# A nanobody interface with a Streptomycetaceae SH3b domain-containing protein

The starting design is a nanobody (VHH) that rests on the strands and loops of an SH3b domain-containing protein from Streptomycetaceae, mainly through CDR2 and CDR3.

Target, possibly a single domain of the protein: MNCNWDPNRGTTGVSIVTTKSIKLRYGPAAGCGFIGLSDMSVPTQLWAVCKYRNPDSGNTWYYVDPDESTWRKGWIYSGNVKVGSGTIPNC

Starting nanobody: QVQLQESGGGLVEAGGSLRLSCLGSGLVDRINWVGWFRQAPGKEREFVASIFTLVDSTNYADSVKGRFTISRDNAKNTVYLQMSSLKPEDTAVYYCAGQVGPGLYVWGQGTQVTVSS

A model of the two together, with the target as the first chain:
């Protein structure tokens, strides 16, 4: 489990919209720490970069671009979002 | 490519109603945020209303709350702005916009709404 993983890939045009108040994480697992001090509101528009299936939990995580110049990219659990149309590559 | 086209503008008396349409063509399935904006002569373009189609969440500028309703017809790839109780202050060119990426928007050409007193 890598809780300091920043994939170097281009941002896609696939929309990811929050459905729960949550923060982005430093890695693709529930044990990884949160980025920042406050939860993102519902809805918050994010953009998919890539996806990763955590083999330990079986859960899918998205690396996302928050579309803000001052916010860094981070990880979000698939259960906390709805995903728009398009292909999200594996990380 | 995604293209947007507004329609439904015109001349209407104060207190009247109009329905604007924003028709999408091309890869419109990738647009999950659509907004309406307006620009009156000599003023900055201002936000009117928006919809997140994935979660059916809407947002409105204070000046139009209770009078305007944004909605979507997925079968027609169209977003509507139902305008009621129109005022002369609502006179503007109305634009729809769809977000296609971080900081990347597609705009329609605009439709004129004129509200006479």
């Amino acid at each position: 489990m890598n809780c300091n993983w920043d994939p170097n890939r281009g941002t896609t045009g696939v929309s990811i919209v929050t459905t729960k108040s949550i923060k982005l994480r430093y890695g693709p697992a529930a044990g990884c720490g949160f980025i920042g001090l406050s939860d993102m509101s519902v809805p918050t528009q994010l953009w998919a970069v890539c996806k990763y299936r955590n083999p330990d939990s079986g859960n899918t995580w998205y690396y996302v671009d928050p579309d803000e110049s001052t916010w860094r990219k981070g990880w979000i659990y698939s259960g906390n979002v709805k995903v728009g149309s398009g292909t999200i590559p594996n990380c | 490519q995604v293209q947007l086209q507004e329609s439904g503008g015109g001349l209407v008396e104060a207190g009247g109603s109009l329905r604007l349409s924003c028709l999408g063509s091309g890869l419109v399935d990738r647009i999950n945020w659509v907004g309406w904006f307006r620009q009156a002569p000599g003023k900055e373009r201002e936000f009117v209303a928006s919809i997140f189609t994935l979660v059916d969440s809407t947002n409105y500028a204070d000046s139009v709350k209770g009078r305007f309703t944004i909605s979507r017809d997925n079968a027609k790839n169209t977003v509507y702005l139902q305008m009621s109780s129109l005022k002369p202050e609502d006179t503007a060119v109305y634009y729809c916009a769809g977000q296609v990426g971080p900081g990347l928007y597609v705009w329609g050409q605009g439709t004129q709404v004129t509200v006479s007193s």

Numbering is sequential along each chain and follows no antibody scheme. In CDR2, the binder's F52, L54, V55 and S57 cover a largely nonpolar patch around the target's V17 and P43. In CDR3, Q99 and P102 lie against target W47, while Q99 and the backbone of G103 hydrogen-bond to target D67. CDR1 contributes N32, which touches target S15.

All structures and effects described here come from computed predictions, not measurements. Each mutant is compared with the template, the best design up to that point.

## CDR2 and the periphery of the site

The mutant carrying L54->T and V100->I is a poorer predicted binder than the starting design. L54 fits against the target's V17, V83 and G84, whereas V100 only grazes target G13 and W47. The mutant has no reliable placement, but the smaller, more polar threonine plausibly covers the nonpolar patch less well.

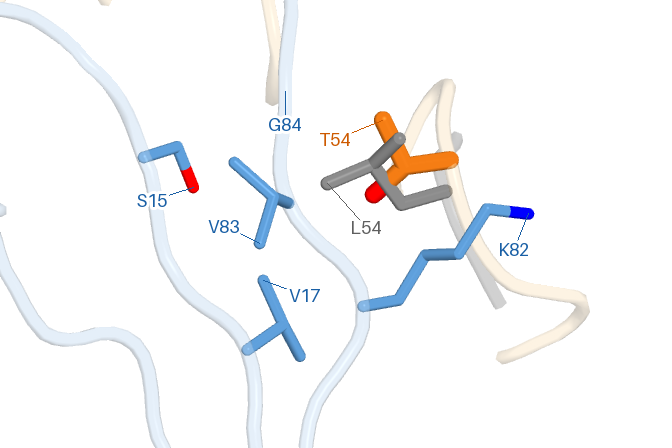
L54->T near target V17, V83 and G84, with the old side chain in gray, the new one in orange and target residues in blue. In every panel, a dashed line is a polar contact in that particular model; a bond that most other predictions lack is treated as absent in the text.

With D29->N and V55->E, the modelled interface deteriorates sharply. D29 in CDR1 only skims target S85, while V55 sits on target V17 and P43. The cost of pressing a carboxylate onto these hydrocarbon side chains may explain why no dependable complex emerges.

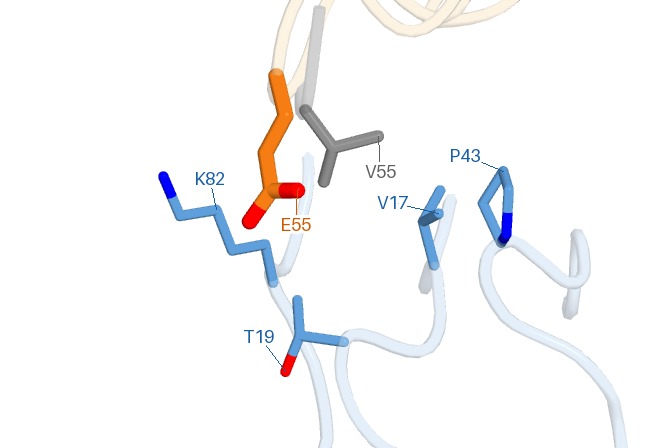
V55->E, overlaid on the template's pose, beside target V17, T19 and P43.

The calculation strongly disfavors D29->S with L54->Q. The mutant's position on the target is uncertain. Serine replaces a marginal contact with target S85, so suspicion falls on the glutamine, whose polar amide is a poor match for the target's V17 and V83, where leucine sat.

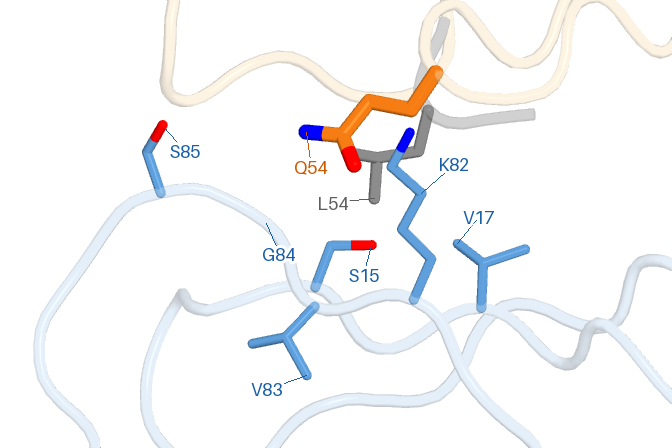
L54->Q among target V17, K82, V83 and G84.

Pairing D29->S with V100->I leaves the prediction essentially unchanged. Like the residues they replace, S29 brushes target S85 and I100 brushes target G13 and W47. This tolerance suggests that losing L54 was the main liability in both mutants that replaced it. The starting design remains the template.

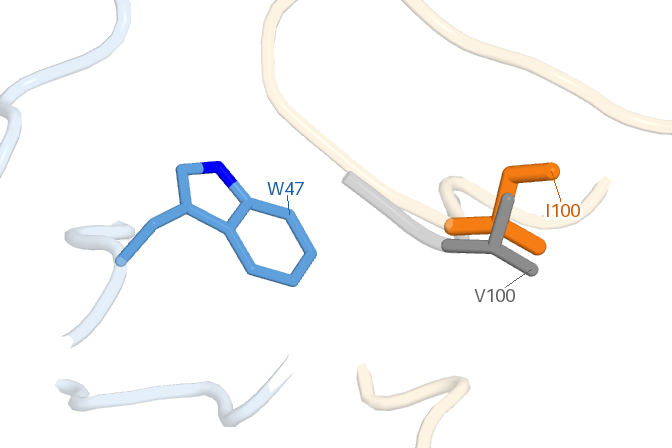
V100->I beside target W47.

## CDR3 against the target's W47

The substitutions V100->D and G101->Y make the nanobody far less likely to bind, by the model. Both original residues lightly touch target W47, and the mutant finds no convincing position. Aspartate may be costly to desolvate beside the indole ring, and tyrosine may crowd or stiffen the loop.

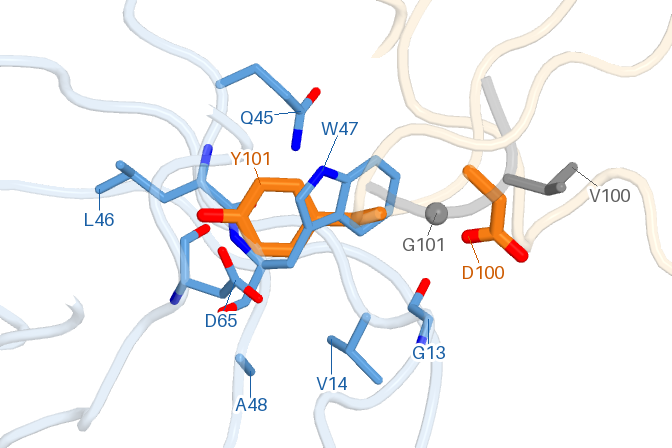
G101->Y and V100->D, overlaid on the template's pose, near target G13, Q45 and W47.

A much poorer predicted binder results from G101->A with P102->D. In the template, P102 nestles against the target's T11, W47 and D67, but the mutant's contacts cannot be assigned reliably. Aspartate probably sacrifices ring-against-ring packing and brings like charges together, while alanine restricts the neighboring backbone.

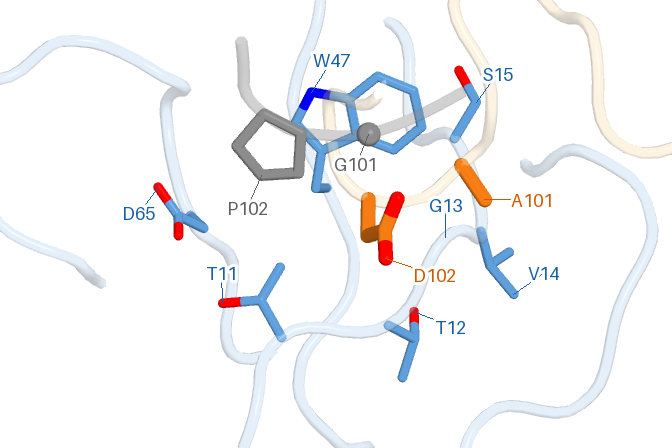
P102->D and G101->A, superposed on the template's pose, with target T11, W47 and D65.

The triple mutant R30->L, N32->D and V100->F is heavily disfavored by the calculation. Of the replaced residues, only N32 makes a substantial contact, with target S15. R30 just reaches target S85, and V100 lies at the edge of target W47. Without a trustworthy structure, the more negative charge of CDR1 cannot be separated from the added bulk in CDR3.

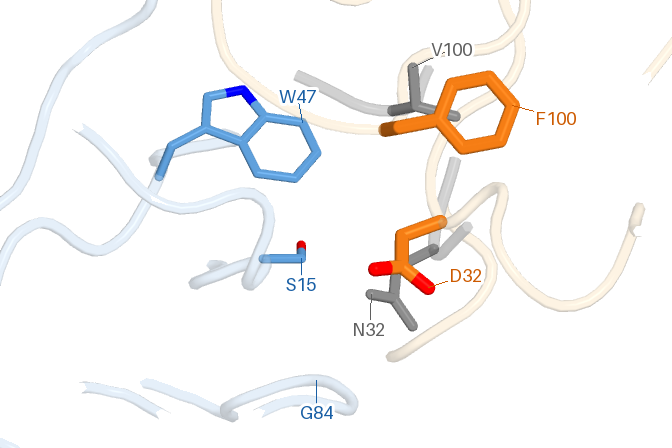
N32->D and V100->F with target S15, W47 and G84.

## Around the target's Q45, D67 and P43

With N32->S and G103->K, the modelled interface improves. Position 32 trades its contact with target S15 for a hydrogen bond to target Q45. K103 keeps the backbone hydrogen bond that glycine made to target D67, and adds a salt bridge to that aspartate and a hydrogen bond to its backbone. Elsewhere, binder L54 gains contact with target S15, and binder F52 loses contact with target Q45. The new polar interactions are a likely explanation, though neither substitution is tested alone. This mutant becomes the template.

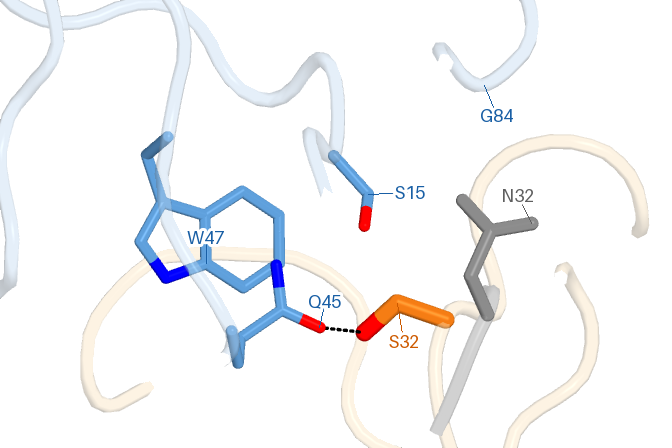
N32->S near target S15, Q45 and W47.

Introducing S32->K and V55->I yields a far poorer predicted binder. In the template, S32 bonds to target Q45 and V55 leans on target P43, whereas the mutant has no well-defined binding mode. Lysine may be too long for a site that accommodates serine or asparagine, although isoleucine's extra carbon could also interfere.

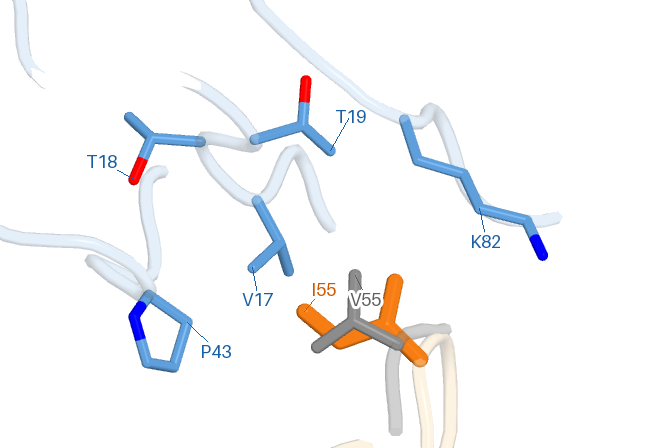
V55->I beside target V17, T19 and P43.

The combination of D29->S, V34->M and F52->L is favored by the calculation. Where F52 lay on target V17 and P43, L52 lies on target P43 and Q45. S29 touches target S85 more lightly than aspartate did, and position 34 has no stable target contact before or after. Binder Q99 gains a hydrogen bond to target Q45, while L54 leaves target S15. The smaller leucine may let the loops settle around target Q45, but methionine could also act from within the nanobody. All three substitutions are carried forward.

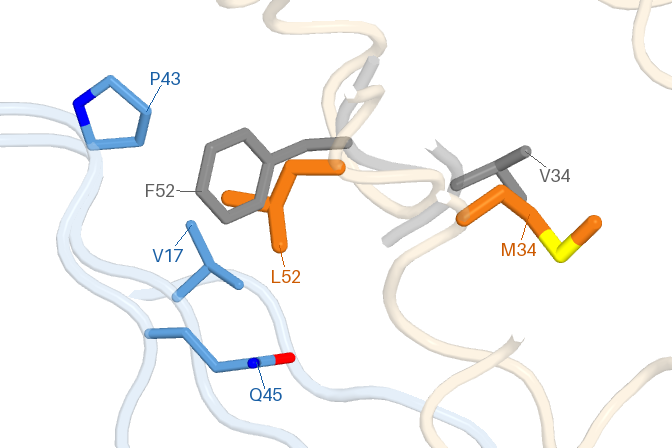
F52->L and V34->M with target V17, P43 and Q45.

## Contacts across the three loops

The modelled interface deteriorates severely with L54->Y and S57->P. In the template, L54 is bordered by the target's V17, K82, V83 and G84, and S57 rests on target P43. No credible arrangement is found for the mutant. Tyrosine may be too large for leucine's site, and proline may distort the CDR2 backbone.

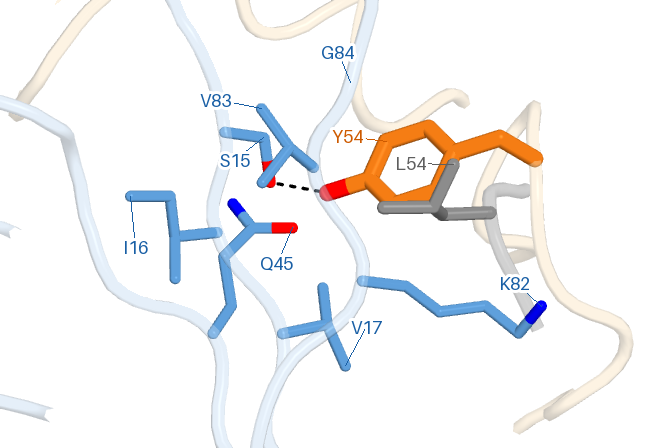
L54->Y among target V17, K82, V83 and G84.

By the model, S29->V with V100->D makes binding much less likely. The nanobody shifts, and the light contacts of position 29 with target S85 and of position 100 with target G13 and W47 lapse. Also lost are the S32 hydrogen bond to target Q45, the L54 contact with target K82 and the K103 salt bridge to target D67. Both mutants containing D100 fare badly, which suggests that an acid is unwelcome even at this peripheral position.

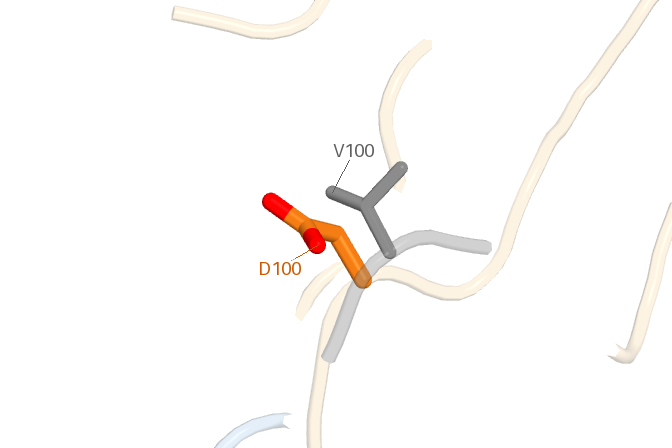
V100->D, with no target residue within drawing range.

The double reversion S32->N and K103->G is disfavored by the calculation. N32 returns to target S15 at the expense of the bond to target Q45, and G103 retains only its backbone bond to target D67. Binder Q99 regains a bond to target D67 and P102 again meets target T11, while L54 parts from target K82. The recovered contacts apparently fail to compensate, supporting the value of S32 and K103 as a pair.

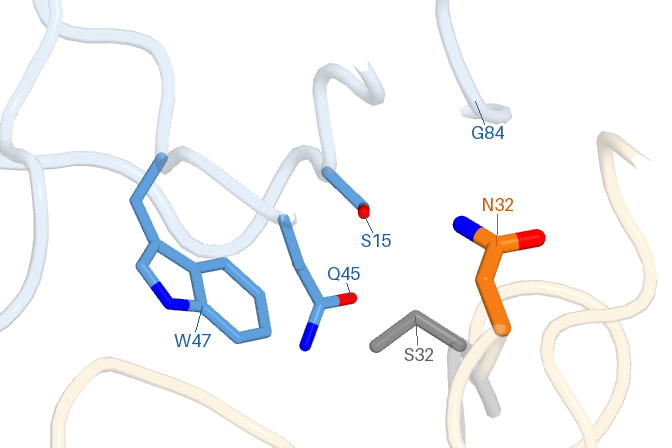
S32->N near target S15, Q45 and W47.

Q99->L together with K103->H gives a much poorer predicted binder. Leucine preserves the contact with target W47 but cannot reproduce glutamine's hydrogen bond to target Q45. Histidine, shorter than lysine and mostly uncharged at neutral pH, still touches and hydrogen-bonds to target D67 but forms no salt bridge. Binder L54 also loses target K82. The thinning of polar interactions at both sites is the probable cause.

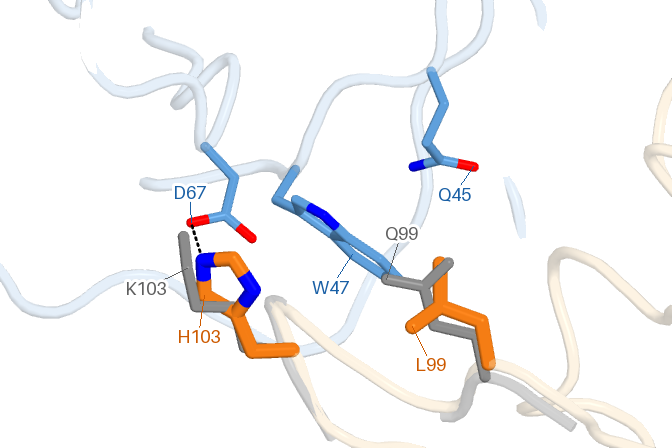
K103->H and Q99->L with target Q45, W47 and D67.

The calculation strongly disfavors V55->F combined with S57->L. Both original residues touch target P43, with V55 also reaching target V17, and the mutant cannot be placed with confidence. Since both replacements are hydrophobic, their size is the likelier obstacle on this nonpolar surface.

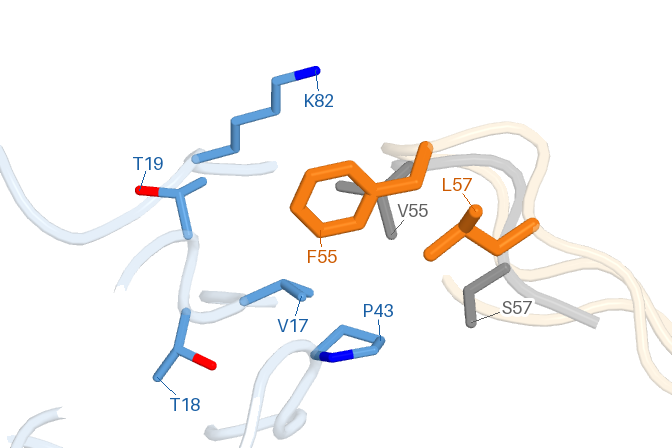
V55->F and S57->L beside target V17, T19 and P43.

The mutant with W33->R and L104->V is a better predicted binder and becomes the template. R33, like the tryptophan before it, only grazes target Q45, and neither residue at position 104 holds a steady contact with the target. The contacts do not explain this gain.

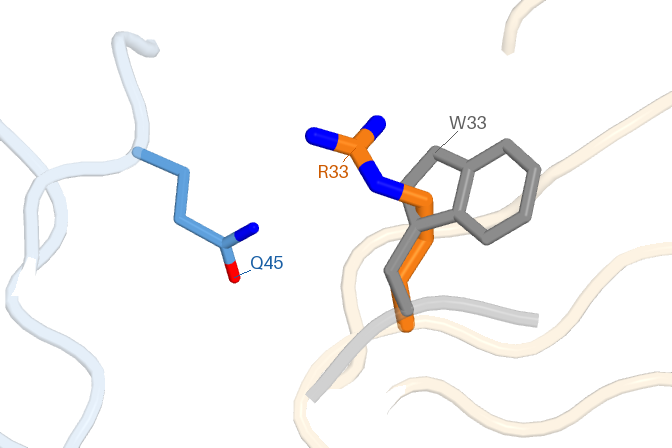
W33->R beside target Q45.

## The interface as a whole

This last mutant is the best design overall and a far better predicted binder than the starting nanobody, with a confidently modelled interface. It carries D29->S, N32->S, W33->R, V34->M, F52->L, G103->K and L104->V.

Final nanobody: QVQLQESGGGLVEAGGSLRLSCLGSGLVSRISRMGWFRQAPGKEREFVASILTLVDSTNYADSVKGRFTISRDNAKNTVYLQMSSLKPEDTAVYYCAGQVGPKVYVWGQGTQVTVSS

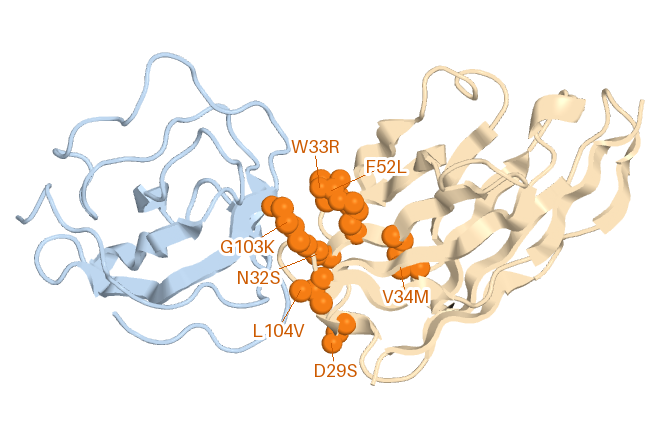
The final complex, with the target in pale blue, the binder in pale orange and the side chains that differ from the start as orange spheres.

Over the target's V17, P43 and V83, the predictions favor a CDR2 with moderately sized aliphatic side chains, L52, L54 and V55, alongside a small S57. Target Q45 is best served by hydrogen bonds from the binder's S32 and Q99, and target W47 by packing from Q99 and P102. Target D67 calls for a positively charged partner, supplied by K103. Because the substitutions come in groups, these preferences are inferences about each position.

The predictions disfavor designs with polar replacements for L54, an acid at binder position 32, 55, 100 or 102, or larger side chains at positions 54, 55 and 57. The binder they favor keeps its nonpolar contacts compact and gives the target's Q45 and D67 complementary polar partners.